The target was an anti-sigma factor antagonist from Streptomyces, possibly a single domain of it.

Target sequence: MPPHHGARPRPLPSEQTAATADISVVSLHGAIDHHTVDDLSDTLLFPRGTAAARTVINLSAVTFIDSSGINAFITAHHAAQRAGGWLRLAGPIEPVLRVIQIVGLDEIMGCYPSTRRALAA

Starting nanobody, numbered sequentially along the chain: QVQLVESGGGLVQAGGTLKLSCAASGSISNILERAWYRQAPGKQRELVASITFIGIKRYADSVKGRFTISKDNAENTLYLRMNSLKPEDTAVYYCKAYDGRDRELAAYWGQGTQVTVSS

Here is the predicted structure of the unmutated complex.
């Protein structure tokens, strides 16, 4: 194992698929916090493949979110709006949903119980 | 841990104005919501106003239009500006912070500051 020189952001595992020509689904895994949020921001702001302005974020495998993650979603939401699209949240487990509701993120962007519901909205 | 210290309470005539402050210190990087509560003698503690991390403000119906919640992120201080005070506003006012660091949200409370509105 090589020694570390300075801290690097931890990866936030993600998968991106095109649900339609215009809509992407980004599935995130693990904890969204100050260690992983830079990787999250890269994922949300520089999507691969066809440039879709409409994104569903599948949170069903996300175990934790803090204020840094909330900020990243707000930044991505505004970027989507500037491109004429949207960002929708899907499937947060109870502890994550509770944070979303306390801060009021669900008043900023759509938050749905599943990816299927977010796509149908 | 989060420490909260209220100040700015006092005695004021009806129709008067007060500004309450709540300084936050300690591990404050993940405070998701900050709020003012009040408790009058013989009554339950009630929400007066809250502001979330992202700036959404909420007010009790009894104070809408008279009270304004705000925060100063640089000083980590929460404010409550109270205009057009009534004797019914007499209470101990408490500052509250919700910390979302762990899976279970933790609430921290200040010691309270007395507001007394004389007729």
């Amino acid at each position: 194992m090589p020694p570390h020189h300075g801290a690097r952001p931890r990866p936030l595992p993600s998968e991106q698929t095109a649900a339609t020509a215009d809509i992407s689904v980004v599935s995130l895994h693990g904890a969204i916090d100050h260690h992983t949020v830079d990787d999250l921001s890269d994922t949300l702001l520089f999507p691969r493949g066809t440039a879709a302005a409409r994104t569903v974020i599948n949170l069903s495998a996300v175990t934790f979110i803090d204020s840094s993650g909330i900020n990243a979603f707000i930044t991505a939401h505004h970027a989507a709006q500037r491109a004429g699209g949207w960002l929708r949240l899907a499937g947060p487990i109870e502890p994550v949903l509770r944070v979303i509701q306390i801060v009021g993120l669900d008043e900023i962007m759509g938050c749905y119980p599943s990816t299927r519901r977010a796509l149908a909205a | 841990q989060v420490q909260l210290v209220e100040s700015g309470g006092g005695l004021v005539q009806a129709g008067g104005t007060l500004k309450l402050s709540c300084a936050a210190s300690g591990s404050i990087s993940n405070i998701l919501e900050r709020a003012w509560y009040r408790q009058a003698p013989g009554k339950q503690r009630e929400l007066v106003a809250s502001i979330t991390f992202i700036g959404i403000k909420r007010y009790a119906d009894s104070v809408k239009g008279r009270f304004t919640i705000s925060k100063d992120n640089a000083e980590n201080t929460l404010y409550l500006r109270m205009n057009s005070l009534k004797p019914e506003d007499t209470a101990v006012y408490y500052c509250k912070a919700y910390d979302g660091r762990d899976r279970e949200l933790a609430a921290y409370w200040g010691q309270g500051t007395q507001v007394t509105v004389s007729s």

All structures and outcomes here were computed, and none was tested in the laboratory.

The first trial made the edit Phe53→His in the binder's CDR2, where phenylalanine lay against target Ser67, Ile70, Asn71 and Val103. One would have expected the variant to bind about as tightly as the starting design, which remained the incumbent. Histidine kept the Ser67 contact and hydrogen-bonded to Asn71 but left Ile70 and Val103, so a polar gain perhaps offset a hydrophobic loss.

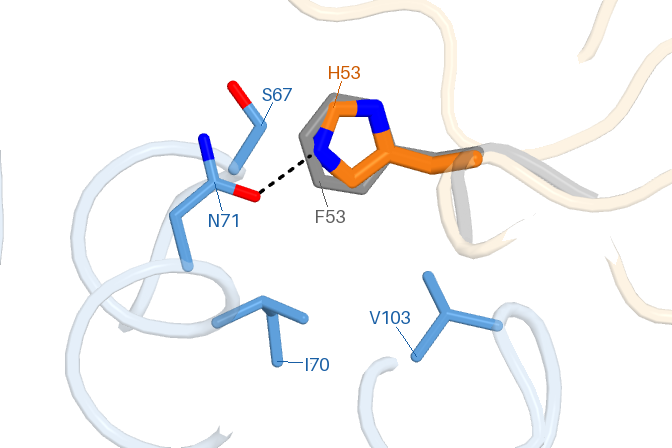
Phe53→His beside target Ser67, Ile70, Asn71 and Val103, with the old side chain gray, the new one orange and target residues blue. The close-ups each come from a single predicted structure, whose polar contacts are dashed; some don't hold up in repeat predictions, and the text doesn't count them.

The second trial paired Thr52→Val in CDR2 with Arg103→Met in CDR3. The threonine touched target Val103 and hydrogen-bonded to its backbone, while the arginine grazed target Thr63. Predicted binding worsened sharply, and the pair was discarded. No reliable complex emerged. Valine has threonine's shape without its hydroxyl, which made the hydrogen bond a suspect, though the edits were not separated.

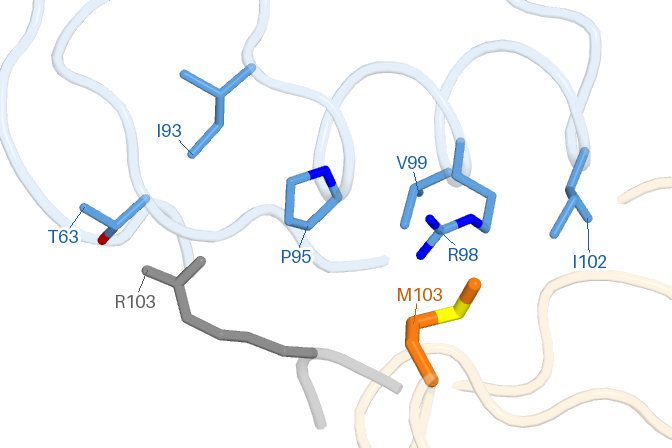
Arg103→Met, overlaid on the earlier design's pose, near target Thr63, Pro95, Arg98 and Val99.

The third trial, Phe53→Leu, again replaced the ring that met target Ser67, Ile70, Asn71 and Val103. With leucine present, modelled binding appeared enhanced, and the variant became the incumbent. Leucine gave up only Asn71. A smaller, nonpolar side chain probably fitted against Ile70 and Val103 more comfortably than a rigid ring.

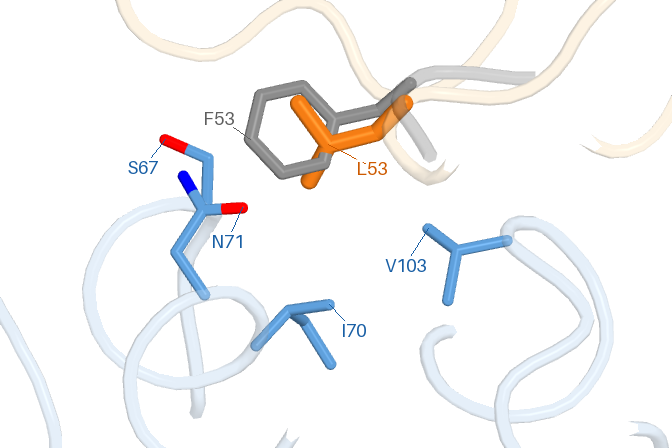
Phe53→Leu beside target Ser67, Ile70, Asn71 and Val103.

Next came Gly100→Thr, at a CDR3 position that only brushed target Phe64. The variant was expected to bind about as tightly as the incumbent and was not kept. Threonine settled against Phe64, and binder Leu32 reached target Ile102, but binder Asn30 lost its contact with target Asp66 and its hydrogen bond to the Ser67 backbone. These changes may have cancelled.

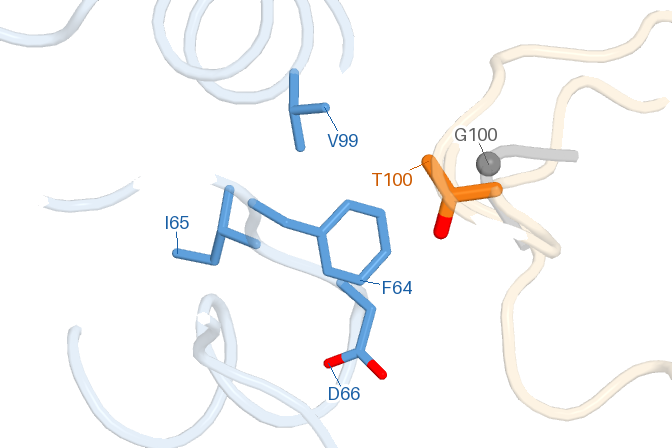
Gly100→Thr near target Phe64, Ile65, Asp66 and Val99.

The fifth trial combined Asn30→Phe and Leu32→Tyr in CDR1. The asparagine touched target Asp66 and hydrogen-bonded to both the side chain and backbone of Ser67; the leucine rested on target Val99 and Val103. Computed binding fell steeply, and the incumbent stood. The variant could not be placed with confidence. Phenylalanine cannot make asparagine's side-chain hydrogen bonds, and either ring might have crowded the interface.

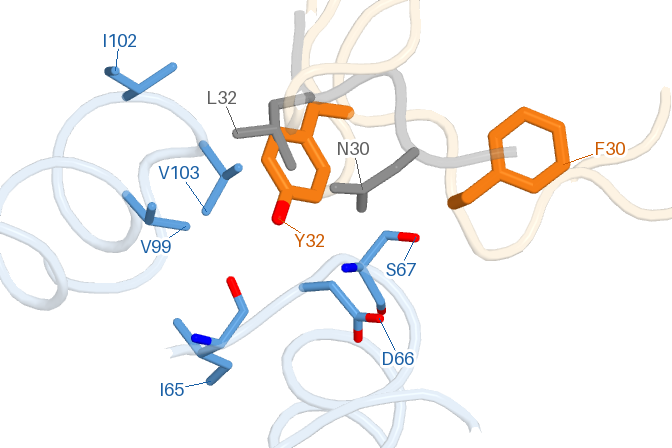
Asn30→Phe and Leu32→Tyr near target Asp66, Ser67, Val99 and Val103.

Glu33→Arg then reversed the charge of a CDR1 residue at the fringe of target Ile102. In its presence, predicted binding appeared diminished, and the edit was dropped. Arginine made fuller contact with Ile102, so contacts alone did not explain the loss. A bulky cation may have been ill suited to this nonpolar neighbor.

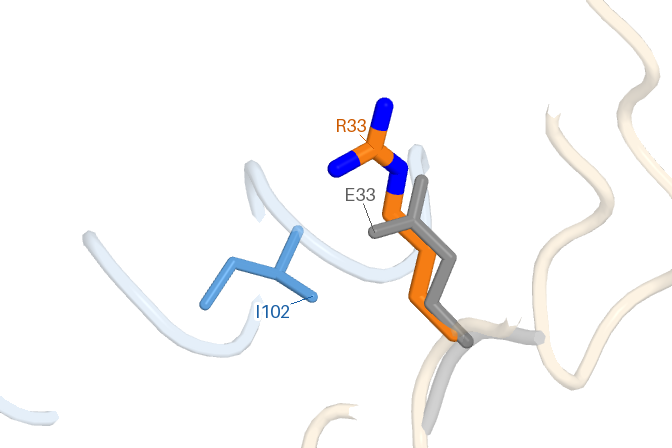
Glu33→Arg beside target Ile102.

The seventh trial joined Leu53→Ile, Arg58→Lys and Arg103→Tyr. The leucine contacted target Ser67, Ile70 and Val103, Arg58 in CDR2 formed a salt bridge with target Glu107, and Arg103 lay on target Phe64. One would have expected weaker binding than the incumbent's, and none of the edits was retained. Isoleucine kept leucine's partners and tyrosine touched target Thr63 and Phe64, but lysine scarcely reached Glu107. The missing salt bridge was a plausible, unproven cause.

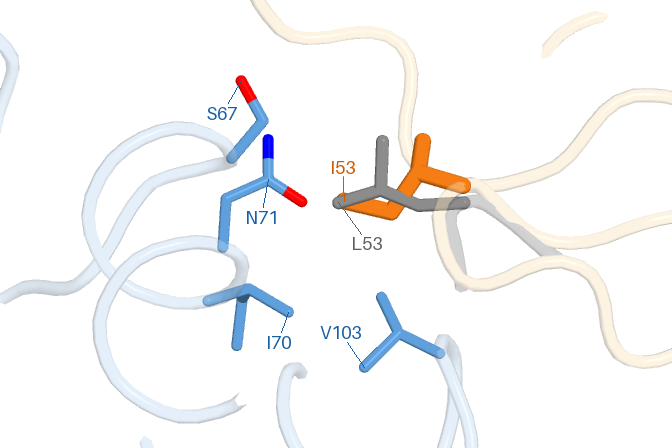
Leu53→Ile beside target Ser67, Ile70, Asn71 and Val103.

The eighth trial made Thr52→Arg and Arg103→Pro, replacing the binder's hydrogen-bond partner for the target Val103 backbone and one of its contacts with target Phe64. The predicted consequence was far poorer binding, and both edits were set aside. No dependable pose was found. Arginine may have been too long for threonine's place, or proline may have distorted CDR3.

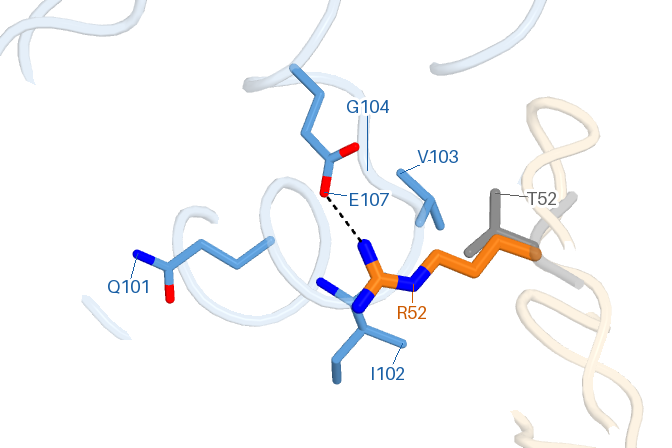
Thr52→Arg near target Gln101, Ile102, Val103 and Glu107.

Leu32→Ile followed, exchanging the side chain on target Val99 and Val103 for its isomer. With this edit, modelled binding appeared greatly diminished, and leucine stayed. Yet isoleucine kept both partners and added target Ile102, which binder Glu33 also engaged. The contacts gave no explanation; branching nearer the backbone may have strained the local fit.

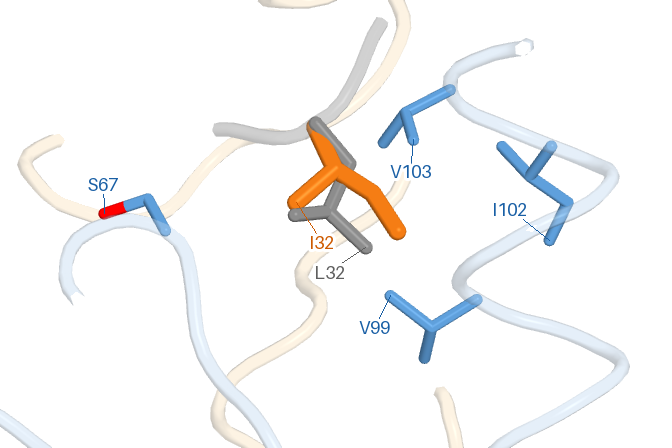
Leu32→Ile beside target Ser67, Val99, Ile102 and Val103.

The tenth trial made Thr52→Ile alone, at the residue hydrogen-bonded to the backbone of target Val103. The variant was expected to bind far more weakly than the incumbent and was rejected. No credible arrangement of the complex emerged. Like valine and arginine before it, isoleucine lacked the hydroxyl, suggesting that the site required a small hydrogen-bonding side chain.

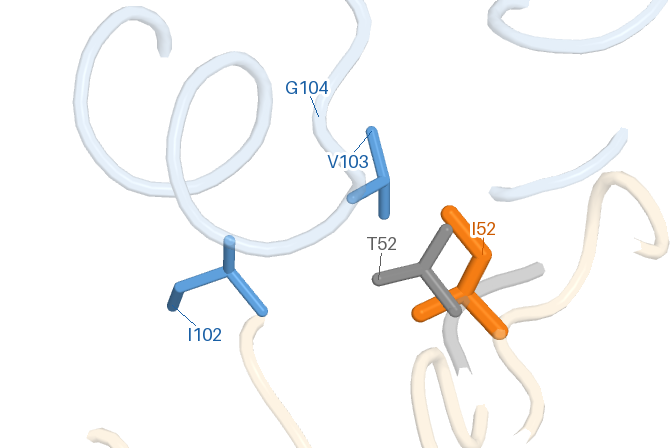
Thr52→Ile near target Ile102, Val103 and Gly104.

The eleventh trial coupled Leu32→Val with Ile54→Leu. Leu32 covered target Val99 and Val103, while Ile54 in CDR2 nestled among target Ile74, Val103, Gly104 and Ile108. Predicted binding worsened greatly, leaving the incumbent in place. The pose was too uncertain to interpret. Valine branches near the backbone, as isoleucine does, so position 32 could have been responsible, but Ile54→Leu was never tested alone.

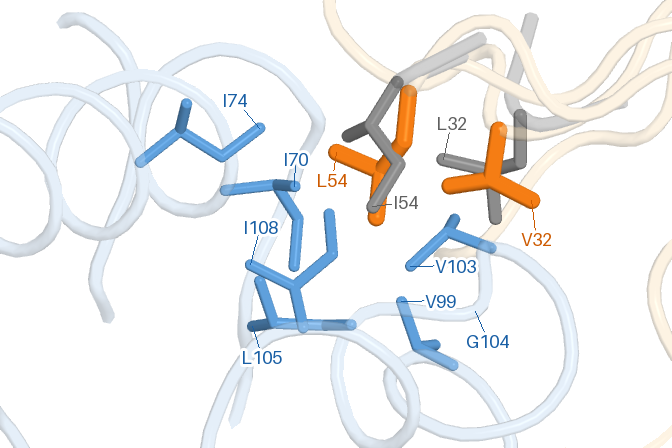
Leu32→Val and Ile54→Leu near target Ile74, Val99, Val103 and Ile108.

The twelfth trial brought together Glu33→Ala, Arg58→Lys and Arg103→Tyr, whose original residues respectively skimmed target Ile102, paired with Glu107 and lay on Phe64. In their presence, computed binding appeared reduced, and they were not kept. Alanine still skimmed Ile102, and lysine held the salt bridge this time. Tyrosine touched target Phe64, Pro95 and Val99 and hydrogen-bonded to the Ile65 backbone. Elsewhere, binder Ile54 left target Gly104, and binder Tyr98 left Ile102. Both lysine variants had fared worse, though a broken salt bridge could not explain both.

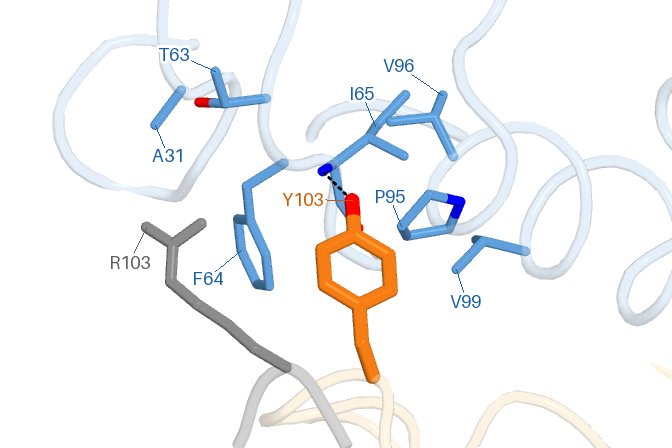
Arg103→Tyr near target Phe64, Ile65, Pro95 and Val99.

The next edit was Leu105→Ile, at a CDR3 residue touching target Ile102. One would have expected essentially unchanged binding, and the incumbent remained. Isoleucine contacted target Arg98 as well as Ile102, which gained binder Leu32 as a partner and lost binder Tyr98. This position seemed tolerant of either isomer.

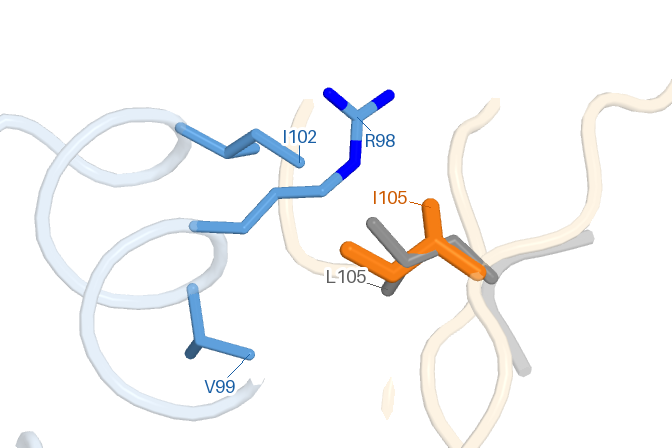
Leu105→Ile beside target Arg98, Val99 and Ile102.

The fourteenth trial combined Thr52→Ser and Leu53→Met. Threonine held the backbone of target Val103, and leucine met target Ser67, Ile70 and Val103. Predicted binding improved, and this variant became the incumbent. Both new residues preserved these interactions, including the hydrogen bond. Binder Glu33 gained contact with target Ile102, while binder Asn30 left Asp66 and binder Ile54 and Ile56 left Gly104. A smaller hydroxyl-bearing residue beside a flexible hydrophobic one may have eased the fit, though neither could be credited alone.

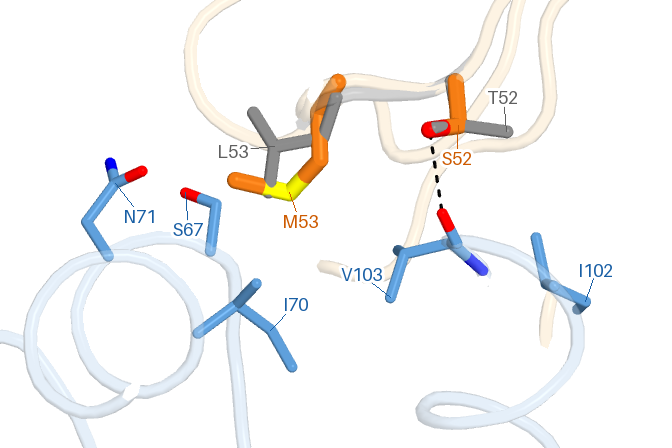
Thr52→Ser and Leu53→Met near target Ser67, Ile70 and Val103.

Arg103→Tyr was then tried with Ala106→Val in CDR3. The arginine lay on target Phe64 and hydrogen-bonded to the Thr63 backbone; the alanine had no persistent partner. With both edits, modelled binding appeared unaffected, and neither was adopted. Tyrosine kept only Phe64, valine found no lasting contact, and binder Ile56 gained target Gly104 and Glu107, perhaps compensating for the lost hydrogen bond.

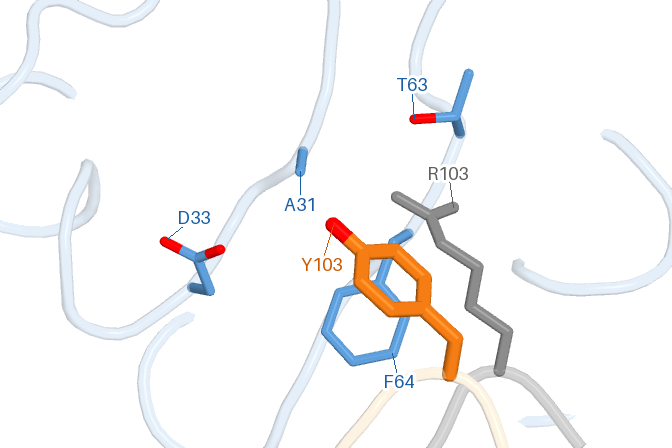
Arg103→Tyr near target Ala31, Asp33, Thr63 and Phe64.

The sixteenth trial united Glu33→Ala, Gly100→Thr and Arg103→Tyr. The glutamate touched target Ile102, the glycine brushed target Phe64 and Asp66, and the arginine engaged target Thr63 and Phe64. The variant was expected to bind more tightly and became the incumbent. Threonine now rested on Phe64 and Asp66, while tyrosine spanned target Ala31, Asp33 and Phe64 and hydrogen-bonded to Asp33. Alanine only grazed Ile102. Binder Ile56 gained target Glu107, and binder Ser29 lost a backbone hydrogen bond to target Ser67. None of these edits had yielded an improvement before, so they may have cooperated, with threonine and tyrosine jointly covering Phe64.

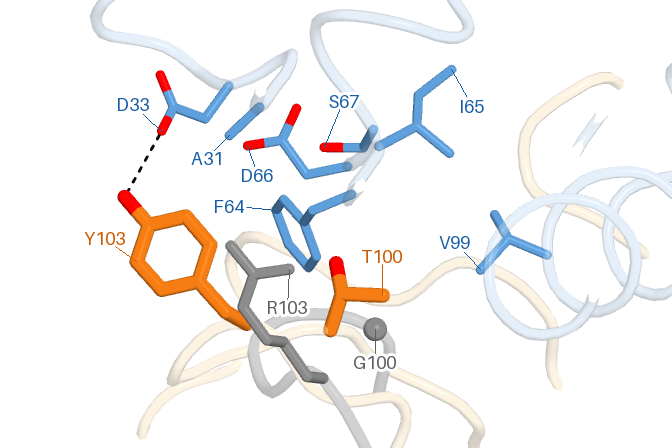
Gly100→Thr and Arg103→Tyr near target Ala31, Asp33, Phe64 and Asp66.

The seventeenth trial comprised Ser52→Thr, Met53→Phe and Tyr98→Asp. The serine bonded to the target Val103 backbone, the methionine met target Ser67, Ile70 and Val103, and the CDR3 tyrosine touched target Ile102. Computed binding worsened, and the incumbent was retained. All these contacts survived and phenylalanine added target Asn71, but binder Asn30 lost its hydrogen bond to Ser67. The bulkier CDR2 pair, or a charge beside Ile102, might have been responsible.

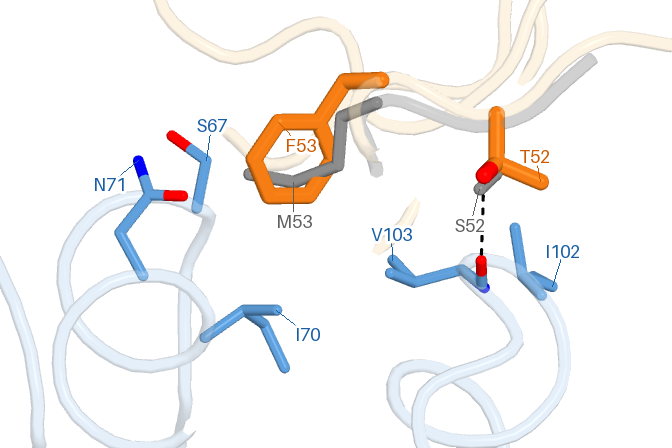
Ser52→Thr and Met53→Phe near target Ser67, Ile70, Asn71 and Val103.

The eighteenth trial paired Ile56→Val with Tyr98→Asp. The CDR2 isoleucine touched target Gly104 and Glu107, and the tyrosine touched target Ile102. In their presence, predicted binding appeared much the same, and they were not carried forward. Valine kept only Gly104, and aspartate kept Ile102. Binder Tyr103 left target Ala31, and binder Asn30 again lost its bond to Ser67. Since that loss and the aspartate were tolerated here, the preceding decline probably arose at positions 52 and 53.

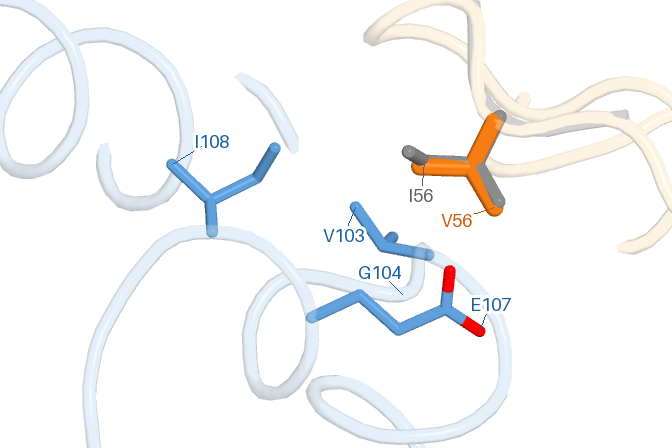
Ile56→Val near target Val103, Gly104, Glu107 and Ile108.

The best design was that of the sixteenth trial, differing from the start by Glu33→Ala, Thr52→Ser, Phe53→Met, Gly100→Thr and Arg103→Tyr. It was predicted to bind far better than the starting nanobody, with a confidently modelled interface.

Final sequence: QVQLVESGGGLVQAGGTLKLSCAASGSISNILARAWYRQAPGKQRELVASISMIGIKRYADSVKGRFTISKDNAENTLYLRMNSLKPEDTAVYYCKAYDTRDYELAAYWGQGTQVTVSS

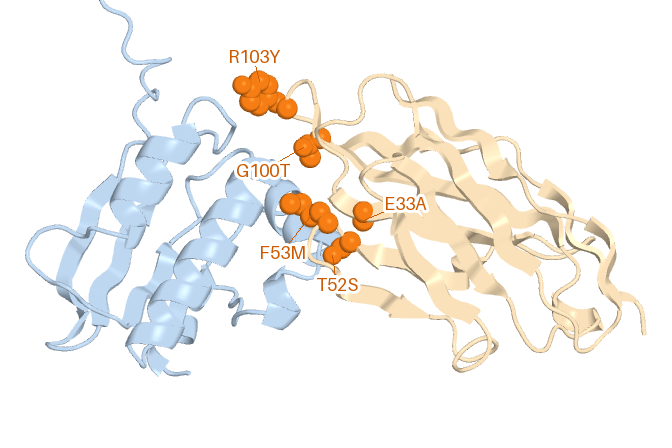
The final complex, with the target pale blue, the binder pale orange and side chains that differ from the start as orange spheres.

The predictions favored a binder that closely fitted the hydrophobic surface around target Val103. Binder position 32 called for leucine against Val99 and Val103, and position 52 for serine or threonine, bonded to the Val103 backbone. Position 53 did best with leucine or methionine against Ile70, while binder Ile54 covered target Ile74 and Ile108. Around this core, the favored design had Asn30 hydrogen-bonded to target Ser67, Arg58 paired with target Glu107 and bonded to the Gln101 backbone, and Thr100 and Tyr103 together on target Phe64, with the tyrosine bonded to target Asp33. Binder positions 56, 98 and 105 appeared more forgiving.

The predictions argued against losing the hydroxyl at binder position 52, branching near the backbone at 32, and arginine at 33. Less certainly, because other edits accompanied them, they disfavored aromatic rings at 30 and 32 and lysine at 58. Throughout, they seemed to reward side-chain shape and well-placed polar groups more than additional contacts.